The starting design is a 115-residue nanobody modelled against an AB hydrolase-1 domain-containing protein from Malvaceae. All structures and binding effects described here come from prediction, not from laboratory tests.

Target sequence: MVFSPNVNPKLYDPQRYQTDFKGYINDGRYLGGFERSEVNEIYKNIEQNFTGWVQNFAPKAAGQNNTATGAKFEKTLGRMKPYIALSAAKTVFSSDFRHKLPQVMVPCTIIQSKKDVIVPQSVAFYIKNNVGGDATVKILNTEGHFPHLSAHNLLFRVLKETIQIKN

Starting nanobody: EVQLVESGGGLVQTGDSLRLSCAASGSTSSSYPMAWFRQAPGKQRELVARVTSEEDTSYADFAKVRFTISRDTAKQTVYLQMSSLRPEDTAVYYCAVRVQYVEYWGQGTQVTVSS

This is the structural model for those sequences.
Amino acid sequence: MVFSPNVNPKLYDPQRYQTDFKGYINDGRYLGGFERSEVNEIYKNIEQNFTGWVQNFAPKAAGQNNTATGAKFEKTLGRMKPYIALSAAKTVFSSDFRHKLPQVMVPCTIIQSKKDVIVPQSVAFYIKNNVGGDATVKILNTEGHFPHLSAHNLLFRVLKETIQIKN
Amino acid sequence: EVQLVESGGGLVQTGDSLRLSCAASGSTSSSYPMAWFRQAPGKQRELVARVTSEEDTSYADFAKVRFTISRDTAKQTVYLQMSSLRPEDTAVYYCAVRVQYVEYWGQGTQVTVSS
Repeated sequence: MVFSPNVNPKLYDPQRYQTDFKGYINDGRYLGGFERSEVNEIYKNIEQNFTGWVQNFAPKAAGQNNTATGAKFEKTLGRMKPYIALSAAKTVFSSDFRHKLPQVMVPCTIIQSKKDVIVPQSVAFYIKNNVGGDATVKILNTEGHFPHLSAHNLLFRVLKETIQIKN
Repeated sequence: EVQLVESGGGLVQTGDSLRLSCAASGSTSSSYPMAWFRQAPGKQRELVARVTSEEDTSYADFAKVRFTISRDTAKQTVYLQMSSLRPEDTAVYYCAVRVQYVEYWGQGTQVTVSS
């Protein structure tokens, strides 16, 4: 089984985050990426200055070197009504399905961007260390939360090698 | 941009104490979350300790008793006080800070504990 916390465009969809096997909030030794105070500031910025927040957040989420992906994400996110974006953000940051990890018994490969401001590498290694079966982490030499948009050839090459897709 | 400079590493004997410092510079006008990590040869990098913007601290199990993280916000510096050092603590120690969603890392400082 191949699992990637930052490859699937469905990770954007709040309904699909409920099937994620991760939490986004730092909690003791777990490094999900976000402190609670940072999340509270995100909610405040969405409510009070949504356009400014989108302009700051979107390029960083896409990766600084992925300007086309960043511009596309900024446009898409900026078209949301702020209260919808707030509801989606609260759904994402309140989700935590790490307790299901021991139930994953099939061998897993976890594919992770080298840098992702939303999902740090620590999450990929936590998943590796907490699934019930064998797991391996492979780091893509790319930035951003959307490697399927910004580095699709690299991602496809790694998937082919990992799954050993037969011609 | 943000730059981190670790210092205070070196060669010490089992049982010694050592204080690591991490000075942050650049666009760091606030008290951001900071952490210490370490990486021994052939091993995965692991969290040692972290301090939040609210000054809450967390430690790995191996560090809970022997190590203390602290911060001097006026100097934009975080410290790791290590006591009762053991050969197993031999590693490169890194500091990290998260500023406006972006993680910044220092180059690391080597700590070597001889028996």

Numbering runs sequentially along each chain rather than following an antibody scheme. In CDR3, the nanobody's Y101 lies against target F34, E38, I42, F57 and V117 and hydrogen-bonds to target W53. Its R98 forms a salt bridge with target E38 and hydrogen-bonds to the backbone of target G33 and V117. In CDR2, R50 pairs with target E35, which also touches P33 of CDR1. Framework F37 and L47 cover target L31, while D61 pairs with target R29.

This design is the first running best. Substitutions are always in the nanobody, and target residues are labelled as such.

## Mutant 1

With P33K, S58N and R98H, computed binding goes down sharply. No reliable pose emerges, so only the old contacts offer clues. Histidine is shorter than arginine and mostly uncharged, so it probably cannot replace R98's salt bridge to target E38, though the other substitutions may contribute.

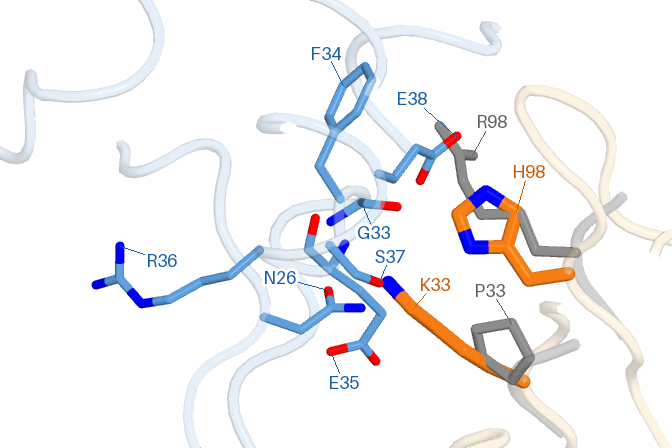
R98H and P33K laid onto the earlier pose near target G33, E35 and E38, with old side chains gray, new ones orange and target residues blue. These views use one predicted model apiece and draw its polar contacts as dashes; the text counts only contacts that most of the models share.

## Mutant 2

Y59I, R98L and Y101N make predicted affinity fall steeply. The model cannot place this mutant confidently. Leucine has no charge to offer target E38, and asparagine lacks the ring that covered target F34, I42 and F57. Either loss could be responsible.

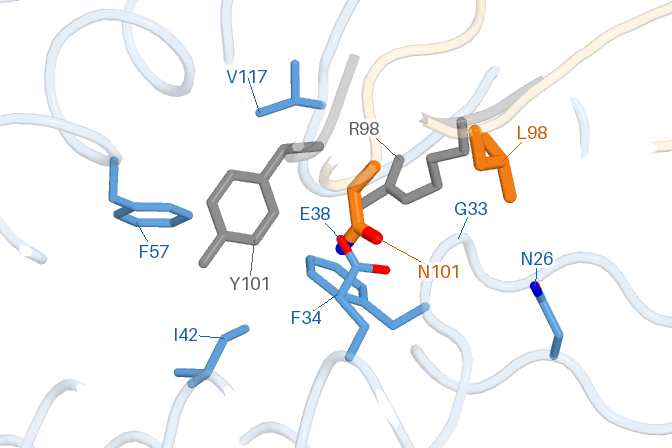
Y101N and R98L laid onto the earlier pose near target F34, E38, I42 and F57.

## Mutant 3

The mutant carrying S31I, P33A and T52N is predicted to bind far more tightly. Where T52 only grazed target E35, N52 rests against it and forms a hydrogen bond. A33 keeps proline's contact with that glutamate, and position 31 still has no steady partner.

The unchanged Y32 now lies against target E35, S37 and E38, perhaps because removing proline lets CDR1 settle differently. A few contacts disappear, including framework Q44's with target F125. No single substitution can take the credit, and all three pass into the new running best.

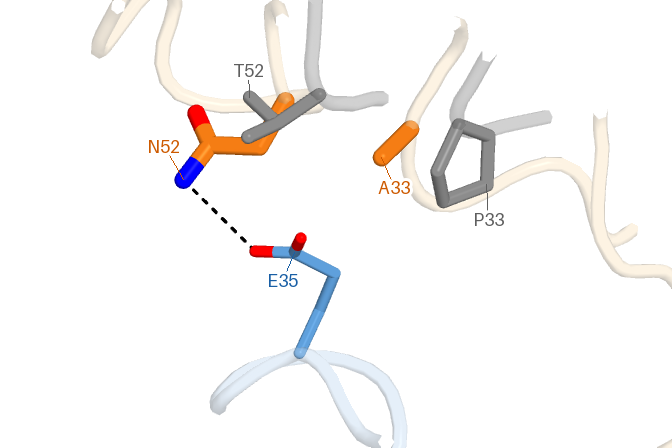
P33A and T52N beside target E35.

## Mutant 4

Predicted affinity is lower with E54D, S58D and E103F. In the running best, S58 hydrogen-bonds to the backbone of target G28. D58 still touches that glycine but loses the bond, plausibly because a carboxylate cannot donate one as a hydroxyl can. D54 has no steady contact, and F103 only brushes target G33.

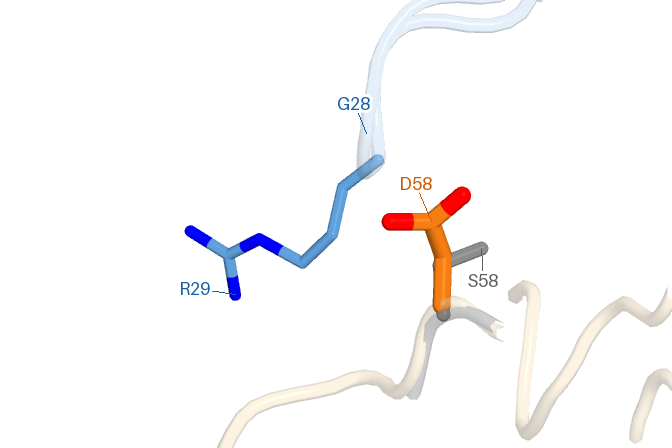
S58D beside target G28 and R29.

## Mutant 5

Combining Y32H, N52Y and R98H is predicted to impair binding severely. Without a dependable pose, the cause is uncertain. R98H again puts the salt bridge to target E38 at risk, while a bulky tyrosine replaces the asparagine that bonded to target E35.

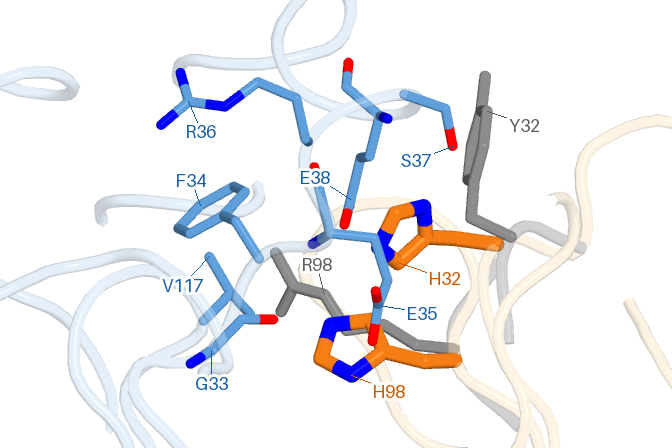
R98H and Y32H laid onto the earlier pose near target E35, S37 and E38.

## Mutant 6

N52S, T57I and V99A leave computed binding about the same. S52 gives up the hydrogen bond to target E35, suggesting that this bond is dispensable or offset by other shifts. I57, like the threonine before it, has no steady partner, and A99 only skims target E38. These substitutions are not kept.

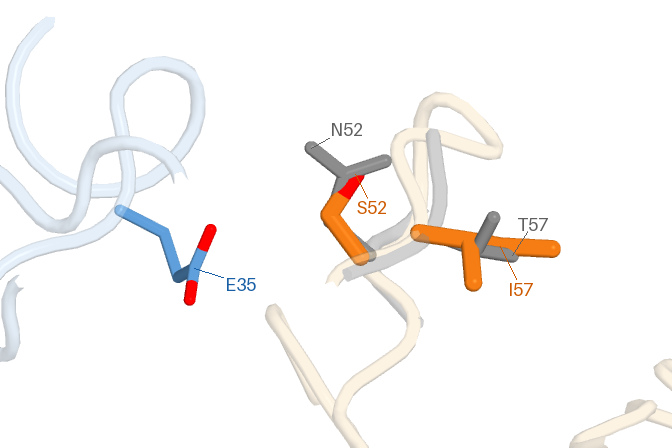
N52S and T57I, shown with target E35.

## Mutant 7

With Y32H, R50I and R98K, the nanobody is predicted to bind more weakly. H32 gains hydrogen bonds to target S37, E41 and the E38 backbone. K98 keeps the salt bridge to target E38 and the bond to target G33, but loses contact with target F34 and V117. I50 forfeits both the salt bridge to target E35 and the bond to target G28. The losses apparently outweigh the gains, although lysine seems able to do part of R98's job.

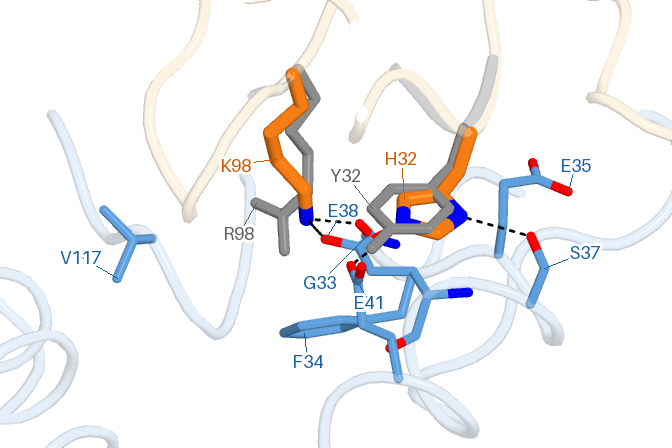
Y32H and R98K near target G33, S37, E38 and E41.

## Mutant 8

After E54Y, R98G and Y101H, predicted affinity is much lower. No trustworthy complex is found. Glycine removes the side chain that paired with target E38, and histidine offers a smaller, more polar ring to the hydrophobic patch around target F57. Both plausibly matter.

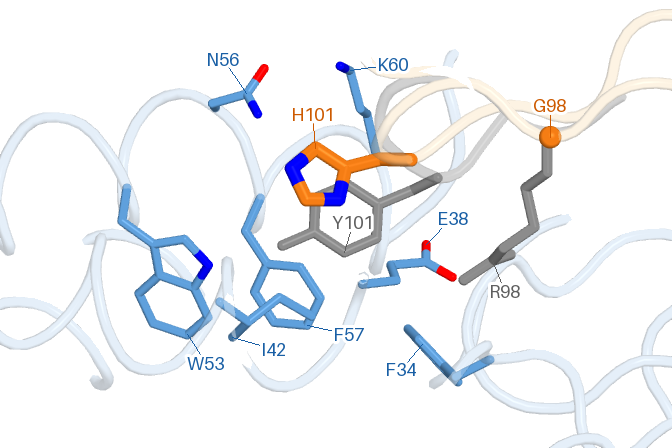
Y101H and R98G laid onto the earlier pose near target F34, E38, W53 and F57.

## Mutant 9

A33Q, R50A and Y101K send computed binding far down. The pose is uncertain even though R98 remains. Alanine cannot reproduce R50's salt bridge to target E35, and lysine brings a charge to the site among target F34, I42 and F57 that tyrosine's ring occupied.

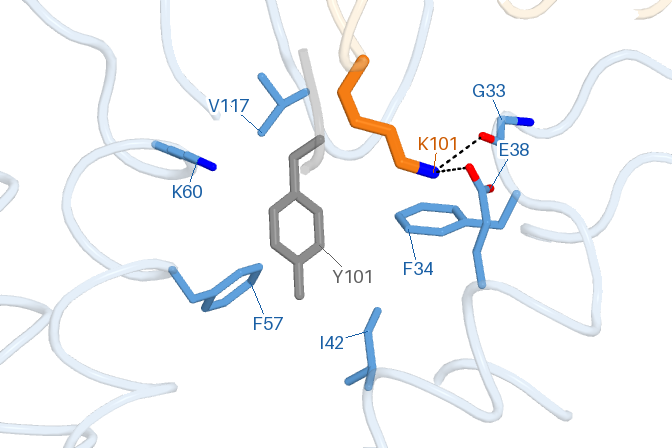
Y101K among target F34, I42, F57 and K60.

## Mutant 10

Predicted affinity falls a long way with S58Y, R98M and Q100E. The model settles on no firm arrangement. Methionine has much of arginine's length but no charge for target E38. Tyrosine may also crowd target G28, and glutamate alters a position that hydrogen-bonded to target N56.

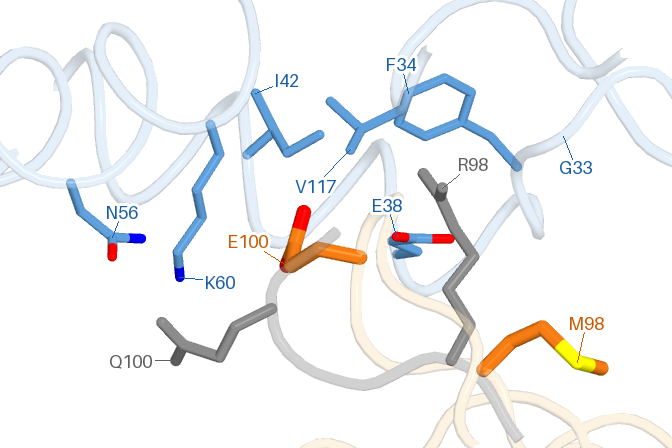
R98M and Q100E laid onto the earlier pose near target E38, N56 and K60.

## Mutant 11

Together, E54D, V99Q and V102Y are predicted to improve binding. V102 touched only target K60, whereas the larger Y102 reaches target V117 as well. Q99 grazes target E38, and D54 has no steady partner. Nearby, Q100 comes to rest on target I42, and Y101's backbone bonds to target E38.

N52 loses its bond to target E35, and R98 lets go of target F34 and V117. The tyrosine's wider coverage is a plausible source of the gain, but it is not isolated. This mutant becomes the running best, with all three substitutions.

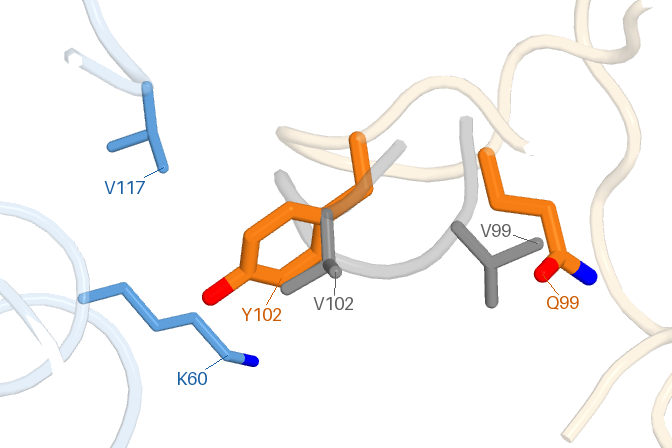
V102Y and V99Q, shown with target K60 and V117.

## Mutant 12

Y32G, R50P and S53T give a much lower predicted affinity. The nanobody cannot be positioned with confidence. Glycine removes the ring that lay on target E35, S37 and E38. Proline removes R50's pairing with target E35 and may distort the nanobody's strand.

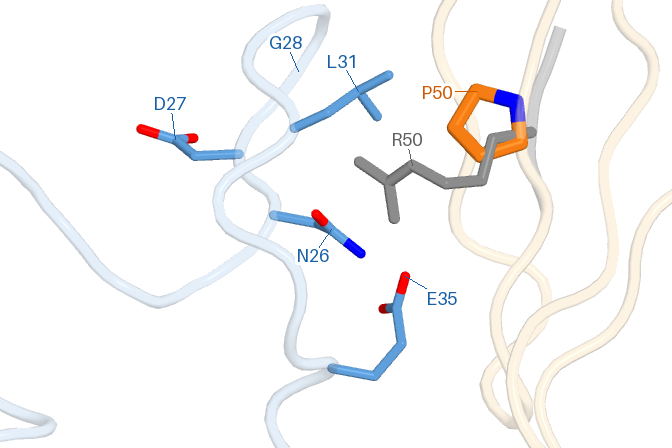
R50P laid onto the earlier pose near target N26, G28 and E35.

## Mutant 13

Computed binding goes down with S58T, Q100E and Y102V. Returning to valine leaves position 102 without steady contact, which fits a useful role for tyrosine. E100 only brushes target I42 and its neighbours. T58 touches target G28 and R29 but loses serine's backbone hydrogen bond, so a hydroxyl alone does not seem sufficient there.

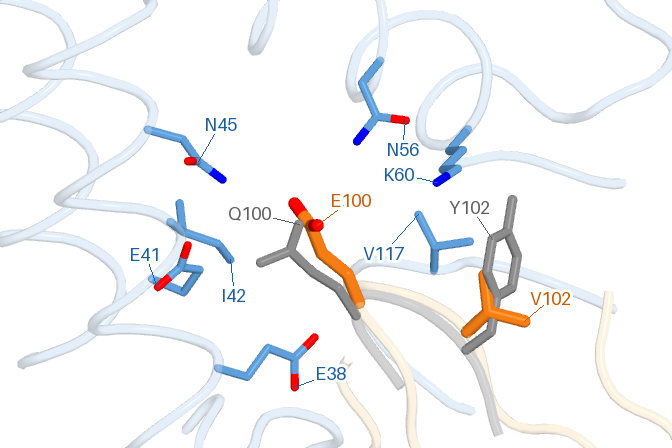
Q100E and Y102V near target E38, I42, K60 and V117.

## Mutant 14

The combination of S29L, S58T and Q100F is predicted to bind far more weakly. It yields no convincing pose, and the old contacts do not readily explain why. S29 had no steady partner, and S58T was compatible with a pose in mutant 13. Phenylalanine may be too bulky beside target I42, but that is conjecture.

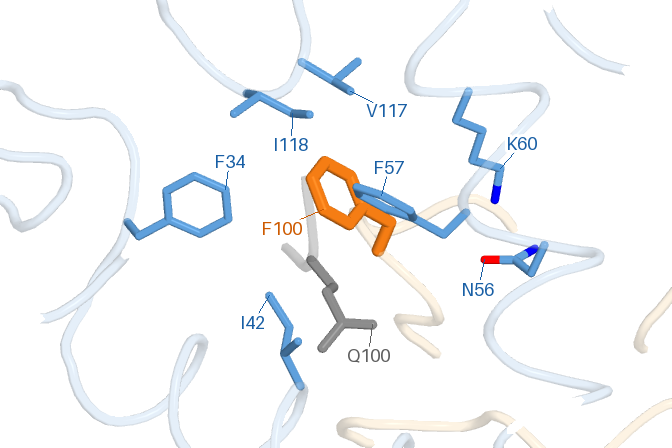
Q100F near target I42, N56, F57 and K60.

## Mutant 15

R50Y, S58H and R98K are predicted to impair binding greatly. No clear pose results. Since K98 could still pair with target E38 in mutant 7, suspicion falls more on the new rings. They replace the residues that bonded to target G28 and may crowd its loop.

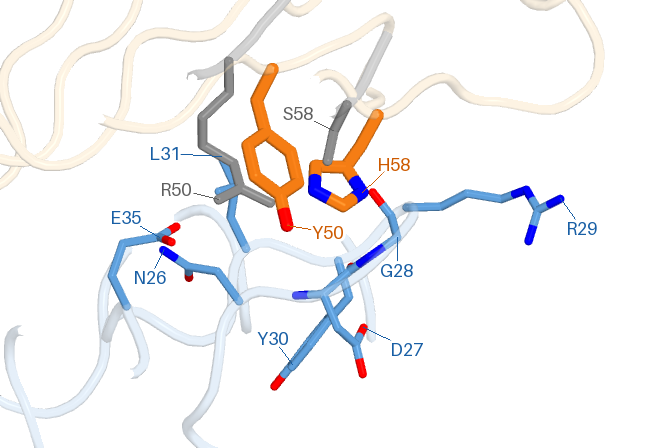
R50Y and S58H near target N26, G28, R29 and E35.

## Mutant 16

With S58D, Q99A and Y102I, predicted affinity falls. D58 again loses the hydrogen bond to target G28. I102 keeps contact with target K60 but not V117, A99 has no steady partner, and Q100 slips off target I42. The decline may reflect these losses combined.

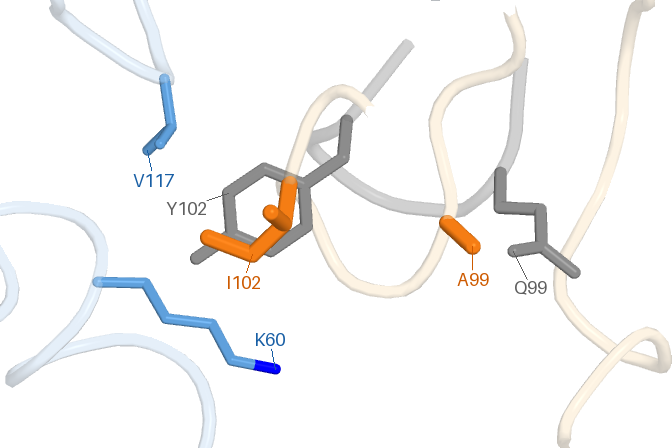
Y102I and Q99A, shown with target K60 and V117.

## Mutant 17

R50I, Y59D and Y101H bring a steep drop in computed binding. The placement is unreliable. R50I still allowed a pose in mutant 7, so the further loss of Y101's broad contact with target F34, I42 and F57 is a reasonable suspect. A contribution from Y59D cannot be excluded.

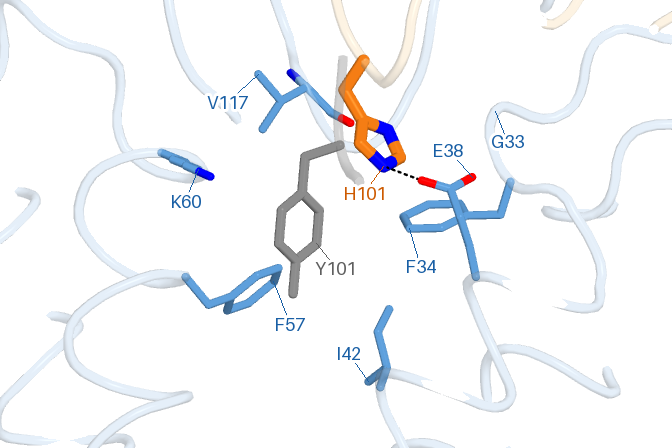
Y101H among target F34, I42, F57 and V117.

## Mutant 18

For Y32P, A33L and R50Y, predicted affinity is far lower. Here too, no pose can be trusted. All three original residues touched target E35, so the substitutions probably disrupt the surface around that glutamate while removing its charged partner.

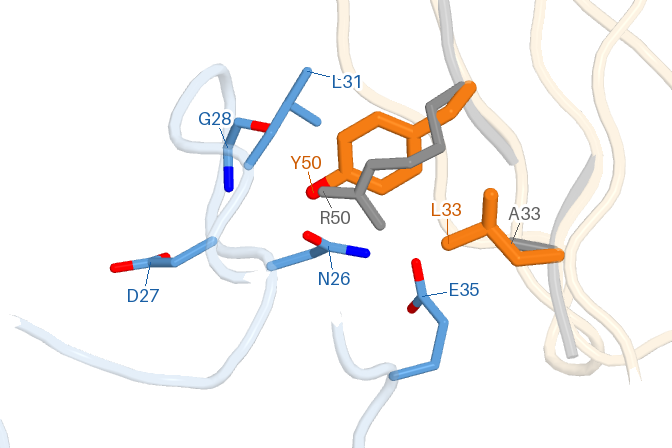
R50Y and A33L laid onto the earlier pose near target N26, G28 and E35.

## The overall best

Mutant 11 is the overall best. It carries S31I, P33A, T52N, E54D, V99Q and V102Y, has a confidently modelled interface, and is predicted to bind far more tightly than the starting design.

Final sequence: EVQLVESGGGLVQTGDSLRLSCAASGSTSSIYAMAWFRQAPGKQRELVARVNSDEDTSYADFAKVRFTISRDTAKQTVYLQMSSLRPEDTAVYYCAVRQQYYEYWGQGTQVTVSS

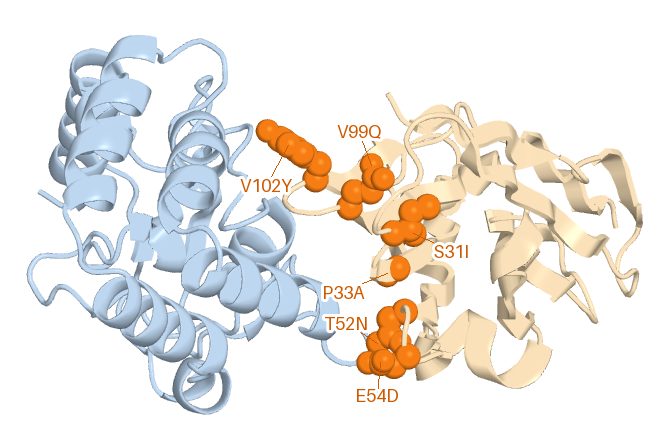
The whole final complex, with the target pale blue, the nanobody pale orange and side chains that differ from the start as orange spheres.

## What this target wants

Because substitutions always come in groups, these preferences are inferred from recurring patterns. The predictions favor long, positively charged side chains facing the target's glutamates: R50 for target E35 and R98 for target E38, each also bonding to nearby target backbone. They favor tyrosine at 101, covering target F34, I42, F57, K60 and V117 while bonding to target W53. Every mutant that changes 50, 98 or 101 has lower predicted affinity.

Around this core, the favored design has Y102 spanning target K60 and V117, Q100 on target I42, and Y32 with a small A33 against target E35. A small serine at 58 bonds to target G28, and S53 bonds to target S37. Framework F37 and L47 on target L31, and D61 paired with target R29, are retained but untested. Positions 52, 57 and 99 appear more tolerant.

The predictions argue against removing the charge at 50 or 98, placing smaller polar or charged residues at 101, replacing S58, or shrinking Y102 to an aliphatic side chain. New hydrogen bonds elsewhere need not make up for weakening this core.